Side-chain replacements in a minibinder against an ECF sigma factor

The target was an RNA polymerase sigma-70 factor of the ECF subfamily from Chitinophagaceae, possibly a single domain of it. The site was an almost wholly helical surface, and the binder had 63 residues. All structures and binding outcomes here were computed, and none was tested by experiment.

Target sequence: MTSESIDNQLMFRVKEGNLDQMGLLFDRHHRSLYGFFYHNTGLKNESEDLVQTVFMNMIRSRATFTGSHKFETWMYTIARNALKDHYRKNKRSAGFVDADEVTSQLKDSAEADDKIHRKEEERLLKKALELLNETDRELIILSRYQEMKYQEIAVLMNLSEGAIKVRIHRAVKQLKENYLQLSHKTILS

Starting binder: MSEKEIKELLEFLRKFGGKLPFELRVLIFLAIVIFEESNGGSSESIEKYLRKVIRRVKRFLRR

Predicted starting complex, target first:
């Protein structure tokens, strides 16, 4: 029995009215969902709230799970919707930048105190990801951090696998360029 | 303990257990949502699940 098959079985039980089986799906998936949101947003508290939203919406939208695709693909459909709503909410708060400003201040403070050589590459990569547009960042995270197959990402985004390959290639190229520019800035002084 | 009493205890823990780790906070939230979506939790399996969640929280608080 594959991990994929176990997830589908659990979700069919939830769909049939055994809502408690969602607790097992939580144990299996909450860390990867948190990682998805945290890599996309960089915000710890918001990522916790988004994980809660996904599990609530999976229960409320359980009728939409048909098993035609993997549970994980269906789960990330719901997660992507939650992420889009989060971004829309922040855009409608234009001129209210306290969360982003506080995060920037804390990162600058931590950077000044945290000169651990092994962590510098990680920090630069995080900043390089933040410079990508939302779609490119999401594609990198789905393919490289969540290790989703291109076929699954294609289903998730309703695009051909070929289009996904091209877009991920471009996103990786942009990420590399961003990373190199950030590393080059440290040499300027 | 009734399912309603269990839900009330879970809500109390959510409000006043602010130092709980992320996993337990979300697990408590999920338990409340499950109870609400099951029309007040008349199922024996829902009650058993709620008791399991409470045991996990109590075990953490005793550590």

The site combined the target's nonpolar L19, M22, F26, F55, M56 and I59 with acidic D20, D27 and E48 and basic R60 and R62. The binder's second helix lay along it, from F22 near the target's H30 and Y34 to E37 near the target's R60. Its third helix met the target's D20, G23 and D27.

Step 1 was L27Q+L30M, and the variant's predicted grip on the target was far tighter than before. Binder L27 had rested against the target's F26, whereas Q27 only grazed F26 and D27. Binder L30 had touched the target's M22, F26 and F55; M30 traded M22 for I59. A flexible methionine may have fitted this nonpolar patch better, though neither replacement was tested alone. Elsewhere, binder R25 gained a salt bridge to the target's D49 and binder V33 reached the target's R60, while bridges to R60 and D27 were lost. Both replacements were carried forward.

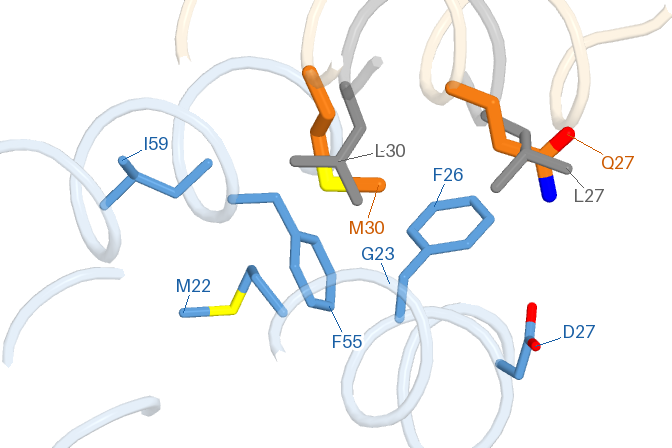
L30M and L27Q near the target's M22, F26, D27, F55 and I59, with old side chains gray, new ones orange and target residues blue. These views use one predicted model apiece and draw its polar contacts as dashes; only those that persist from model to model count as bonds in the text.

In step 2, I32A+I54A was predicted to be detrimental to binding and was dropped. Neither binder position touched the target steadily, before or after. Binder E36 and E37 gained salt bridges to the target's R60, but the contacts with R60 through V33, D49 through R25 and D20 through I46 disappeared. The isoleucines may have braced the binder's own helices, which small alanines would do poorly.

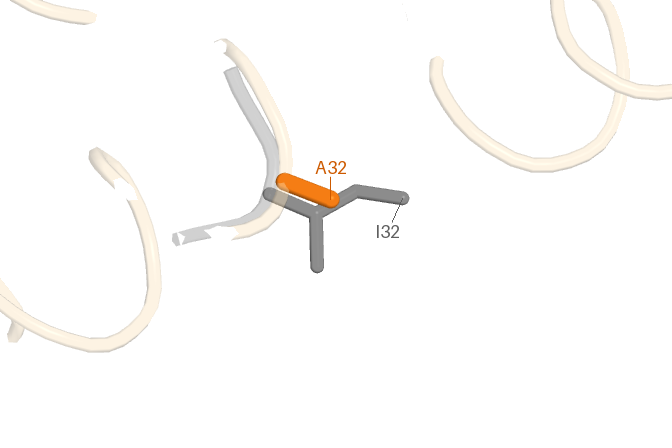
I32A, with no target residue close enough to be drawn.

Step 3, R25A+V33A, was a large loss for predicted binding and was discarded. Binder R25 had formed salt bridges with the target's E48 and D49 and a hydrogen bond with Q52, while binder V33 had covered the target's M56, I59 and R60. The variant could not be placed reliably on the target. Removing a charge and a nonpolar contact together was a plausible cause.

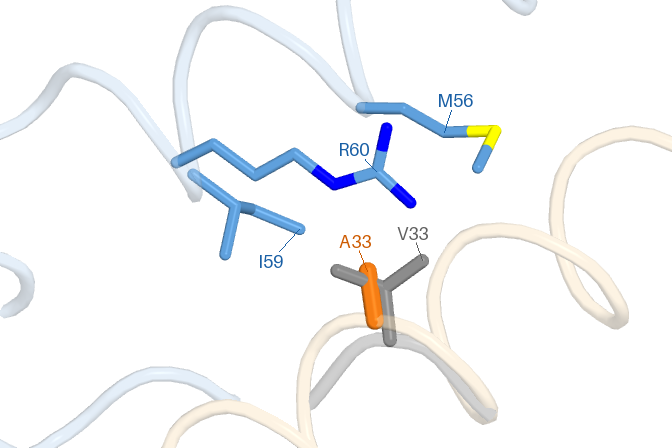
V33A beside the target's M56, I59 and R60.

In step 4, R25K+V26F left the binder's modelled hold far looser than in the best design so far, and was set aside. Again no trustworthy binding arrangement emerged. Lysine kept binder R25's charge but offered fewer hydrogen bonds to the target's acids. Binder V26 had sat against the target's F26 and Q52, where a phenyl ring may have been too bulky.

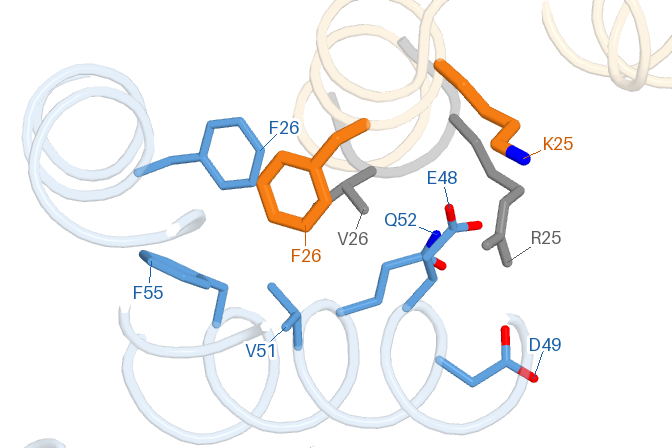
V26F and R25K near the target's F26, E48, D49, Q52 and F55.

Step 5 made F22L+E37D, and the predicted hold was much weaker, so neither was kept. Binder F22 had lain against the target's E48 and V51, and binder E37 had touched the target's I59 and paired with R62. With the variant's position uncertain, new contacts could not be read. Both side chains became smaller, so lost reach at either end of the helix might explain the result.

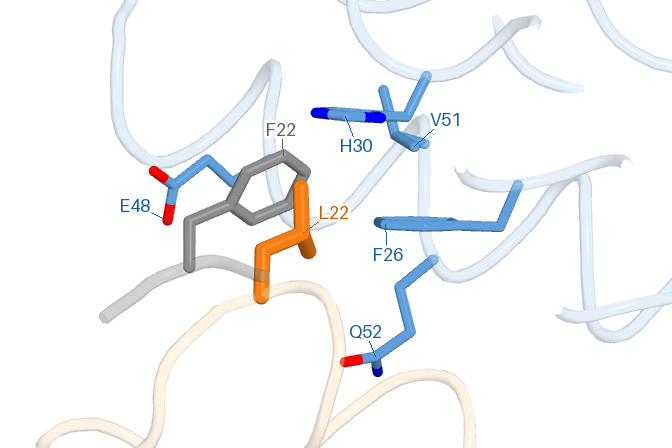
F22L near the target's F26, H30, E48, V51 and Q52.

Step 6 was M30E+S45N, whose computed grip was far looser than before; it was rejected. Binder M30 had nestled among the target's F26, F55 and I59, and binder S45 had hydrogen-bonded to the target's D20. The variant found no dependable placement. Burying a carboxylate among nonpolar groups is costly, which made M30E the likelier culprit, although S45N could not be cleared.

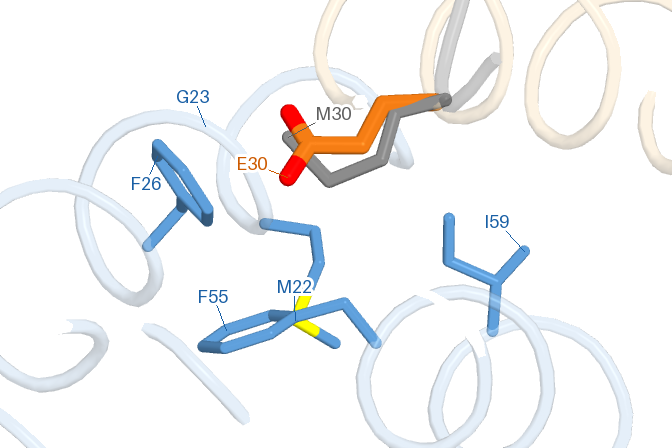
M30E, laid onto the earlier design's pose, near the target's M22, F26, F55 and I59.

In step 7, F22W+V33L was predicted to be beneficial for binding. Binder W22 kept phenylalanine's contacts with the target's E48 and V51 and added H30 and Y34, as its broader ring system would allow. Binder L33 met the same target residues as valine, M56, I59 and R60, perhaps more snugly. Binder M30 also reached the target's M22. The gain came even though binder E23 lost polar links to the target's H30 and R31, and binder I46 eased away from D20. The pair entered the best design so far.

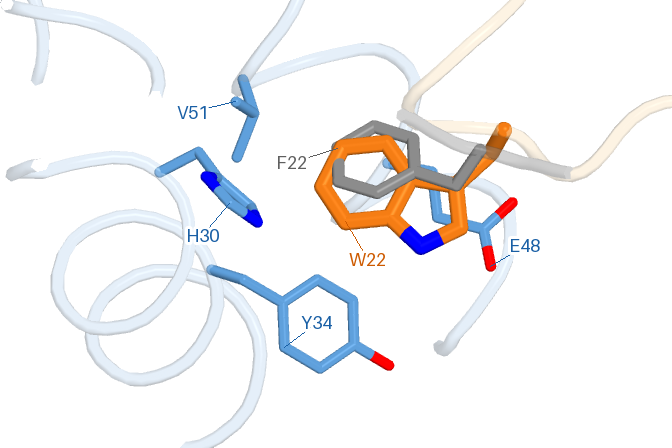
F22W beside the target's H30, Y34, E48 and V51.

Step 8, E23I+Q27S, was a large predicted loss for binding and was not retained. Binder I23 added the target's H30 to the F26 contact that glutamate had made. Binder S27, however, only skimmed the target's F26, against which glutamine had now settled, and binder M30 lost the target's I59. Thinner coverage of the nonpolar center may have outweighed the new contact.

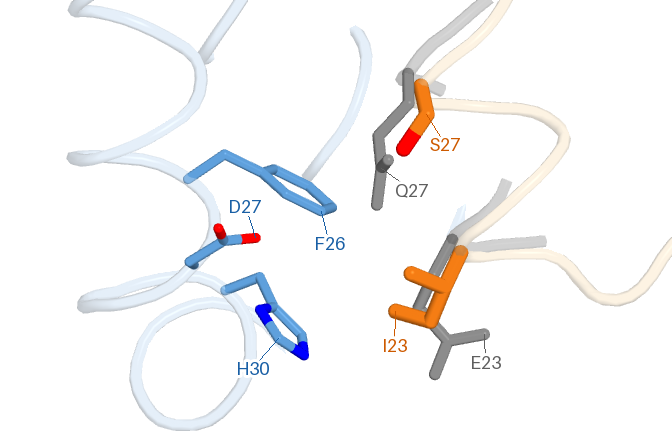
E23I and Q27S near the target's F26, D27 and H30.

In step 9, E23Q+Y49T left the predicted hold far looser, and both were dropped. Binder Q23 lost its charge and touched the target's H30 as well as F26. Binder Y49 had spanned the target's D20 and G23, but threonine reached only D20, and binder M30 lost the target's M22. Glycine leaves a flat spot on a helix that a ring can cover, so uncovering it may have mattered.

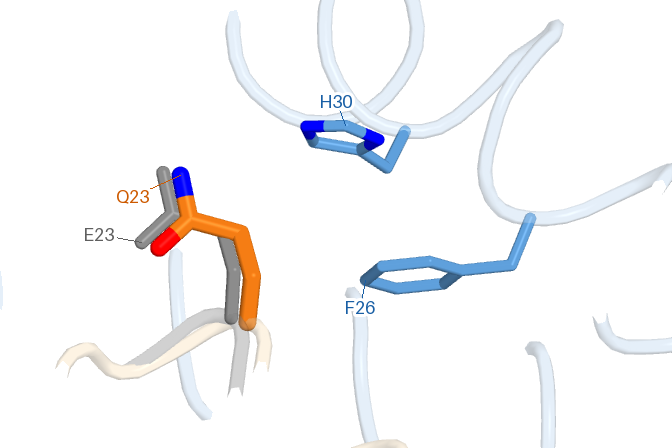
E23Q beside the target's F26 and H30.

Step 10 made I34F+E37S, and the modelled hold was much weaker, so the pair was discarded. Binder F34 added the target's D20 and M22 to isoleucine's L19 and I59, while binder M30 shifted from M22 to M56. Binder S37 gave up the salt bridge to the target's R62 and merely brushed L19. Crowding by the ring, the missing charge pair or both could have been responsible.

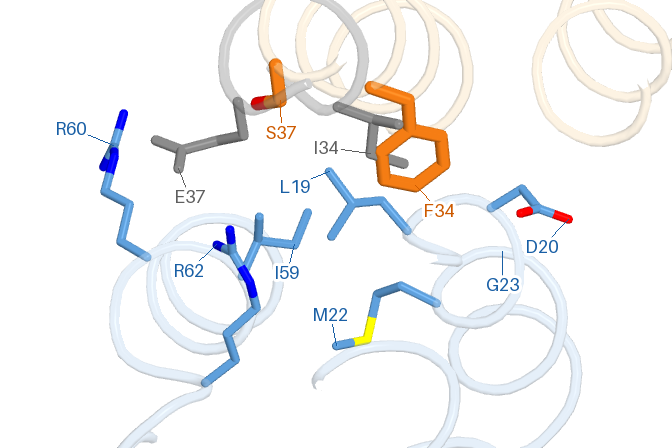
I34F and E37S near the target's L19, D20, M22, I59, R60 and R62.

Step 11 was E23P+Y49F, with a predicted grip looser than before, and it was set aside. Binder P23 added the target's H30 to F26, binder F49 kept tyrosine's contacts with the target's D20 and G23, and binder Q27 gained a hydrogen bond to the target's D27. These contacts did not explain the decline. The missing glutamate charge or tyrosine hydroxyl might have contributed.

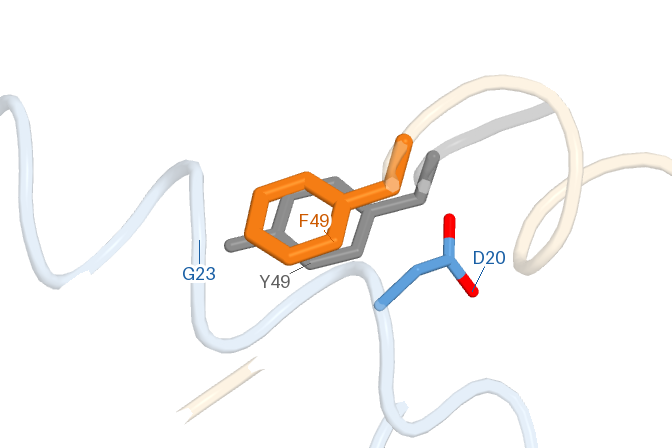
Y49F beside the target's D20 and G23.

In step 12, M30L+Y49F was computed to be detrimental and was not kept. Binder L30 held the target's F26 and F55 but missed M22 and I59, both of which methionine had reached. Binder F49 again preserved the D20 and G23 contacts. New polar links to the target's D27 and R60 appeared, while binder L33 lost R60. The result agreed with step 1 in suggesting methionine at position 30, though Y49F clouded the comparison.

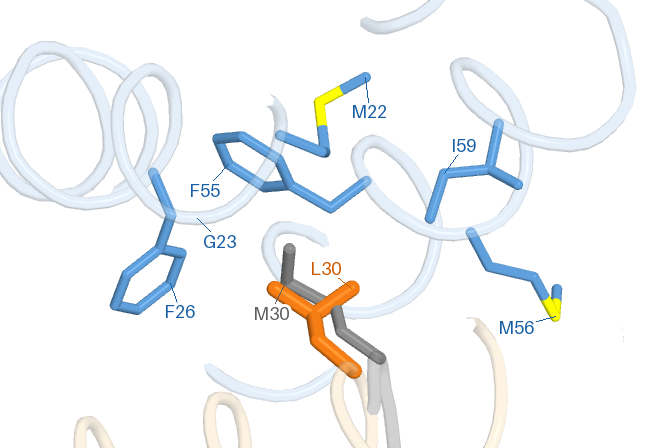
M30L near the target's M22, F26, F55, M56 and I59.

Step 13, E37Y+I46N, was a loss for predicted binding and was rejected. Binder Y37 exchanged the salt bridge with the target's R62 for contact with L19, I59 and R60, and binder L33 lost R60. Binder I46 had hardly reached the target, whereas N46 hydrogen-bonded to its backbone at L19 and D20. The additions apparently did not repay what was given up.

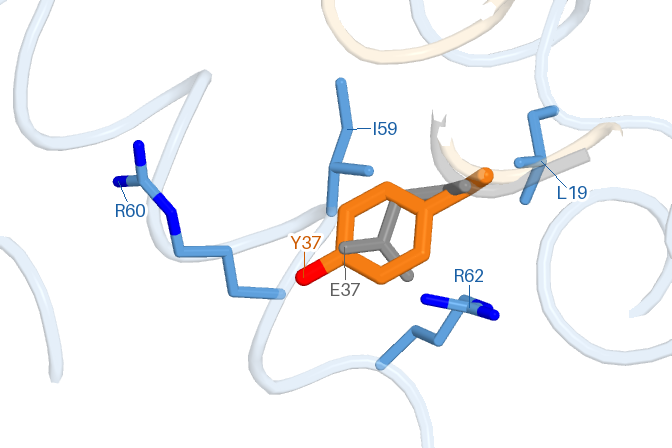
E37Y near the target's L19, I59, R60 and R62.

In step 14, L33M+Y49E left the computed hold far looser, and neither was carried forward. Binder M33 touched the target's M56, I59 and R60, as leucine had. Binder E49 lost the target's G23 and put a negative charge beside its D20, a likely source of repulsion. Binder M30 also lost the target's M22, and new contacts with D27 and L19 did not rescue the design.

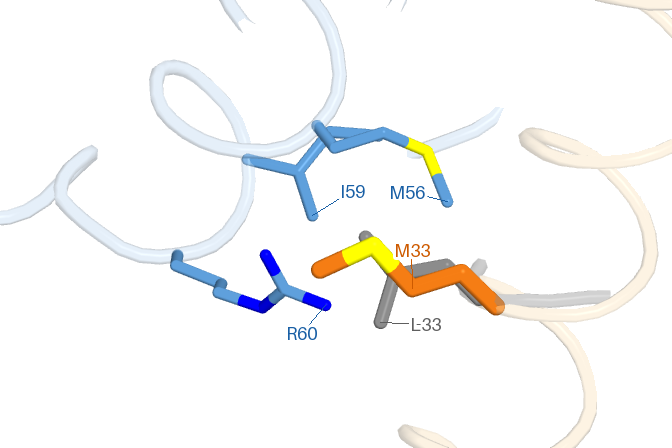
L33M beside the target's M56, I59 and R60.

Step 15 made W22Y+E37R, and the predicted hold was much weaker, so both were dropped. Binder Y22 kept the target's E48 and V51 and hydrogen-bonded to H30, but no longer reached Y34. Binder R37 replaced a salt bridge with a positive charge close to the target's R60 and R62, which probably repelled it. Contacts from binder M30 to M22 and binder L33 to R60 also vanished.

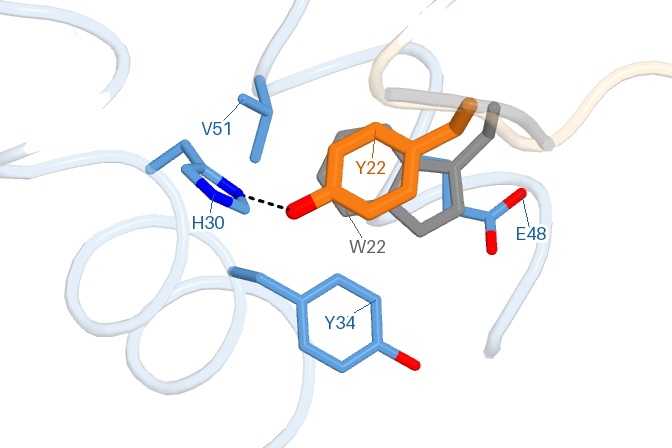
W22Y near the target's H30, Y34, E48 and V51.

Step 16 was L33H+Y49W, whose modelled grip was looser than before; it was discarded. Binder H33 retained only the target's M56, losing I59 and R60. Binder W49 spread beyond the target's D20 and G23 onto L19 and M22, and binder Q27 gained hydrogen bonds. However, binder M30 moved from M22 to M56, and binder E37 lost its bridge to R62. A polar histidine probably suited this patch less well than leucine.

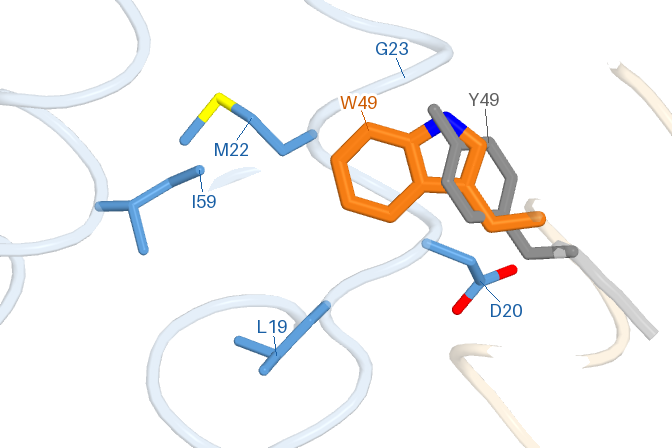
Y49W near the target's L19, D20, M22, G23 and I59.

In step 17, F29K+F35Y was predicted to be beneficial, and both joined the best design so far. Binder F29 had touched the target's Q52 and M56, whereas K29 touched only M56. Binder position 35 had no steady target contact as either residue. The contacts did not account for the gain, although more polar side chains may have suited partly exposed positions.

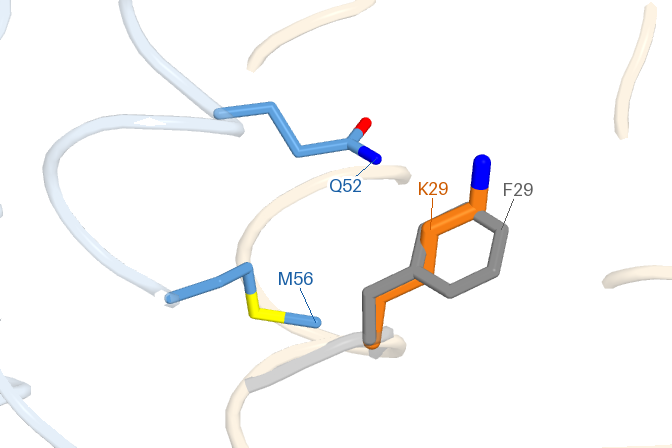
F29K beside the target's Q52 and M56.

Step 18, S45R+Y49L, was a predicted loss for binding and was not kept. Binder R45 replaced serine's hydrogen bond to the target's D20 with a salt bridge and close contact, and also hydrogen-bonded to N18. Binder L49 kept D20 but lost the target's G23. Removing the tyrosine may have cost more than the arginine supplied.

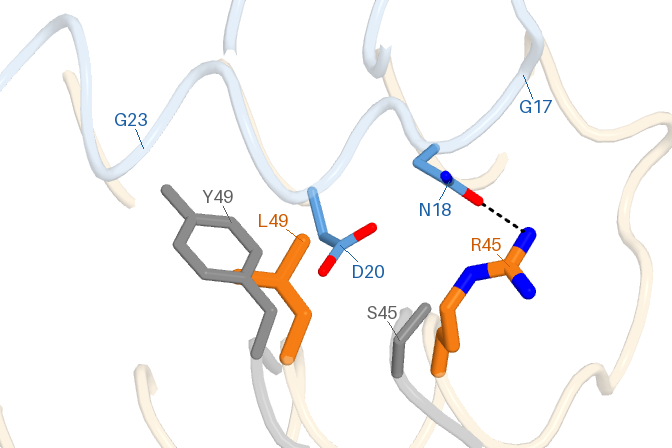
S45R and Y49L near the target's G17, N18, D20 and G23.

The best design overall came from step 17 and carried F22W+L27Q+F29K+L30M+V33L+F35Y. Its interface was modelled with confidence, and its predicted binding was far better than that of the start.

Final binder: MSEKEIKELLEFLRKFGGKLPWELRVQIKMAILIYEESNGGSSESIEKYLRKVIRRVKRFLRR

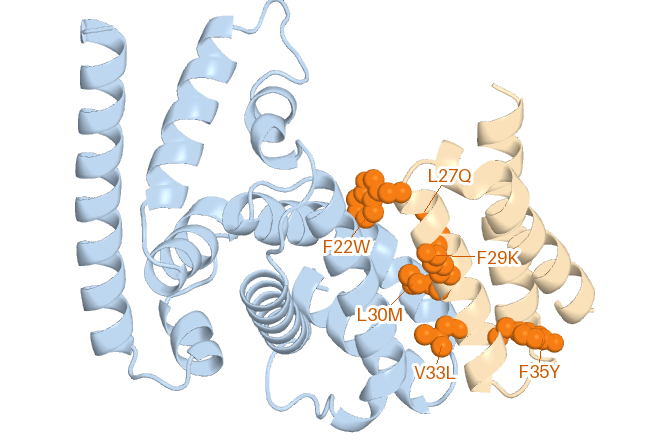
The final complex, with the target pale blue, the binder pale orange and side chains that differ from the start as orange spheres.

Since replacements always came in pairs, preferences at single positions remained inferences. The predictions favored a nonpolar ridge on the binder's second helix: a broad W22 against the target's H30, Y34, E48 and V51, a compact V26 against F26 and Q52, a flexible M30 across M22, F26, F55 and I59, and aliphatic L33 and I34 on either side of I59. Around that ridge they favored binder Q27 by the target's F26, K29 by M56, an acidic E37 facing R62, and S45 and Y49 at D20 and G23. Every pair that replaced binder E23, R25, E37 or Y49 fared worse.

The predictions argued against a charge at binder position 30, like charges opposite the target's D20 or its R60 and R62, smaller side chains at binder positions 22 and 33, and trimming isoleucines that might support the fold. Extra contacts at the rim were not enough when the nonpolar center or a well-placed charge pair was disturbed.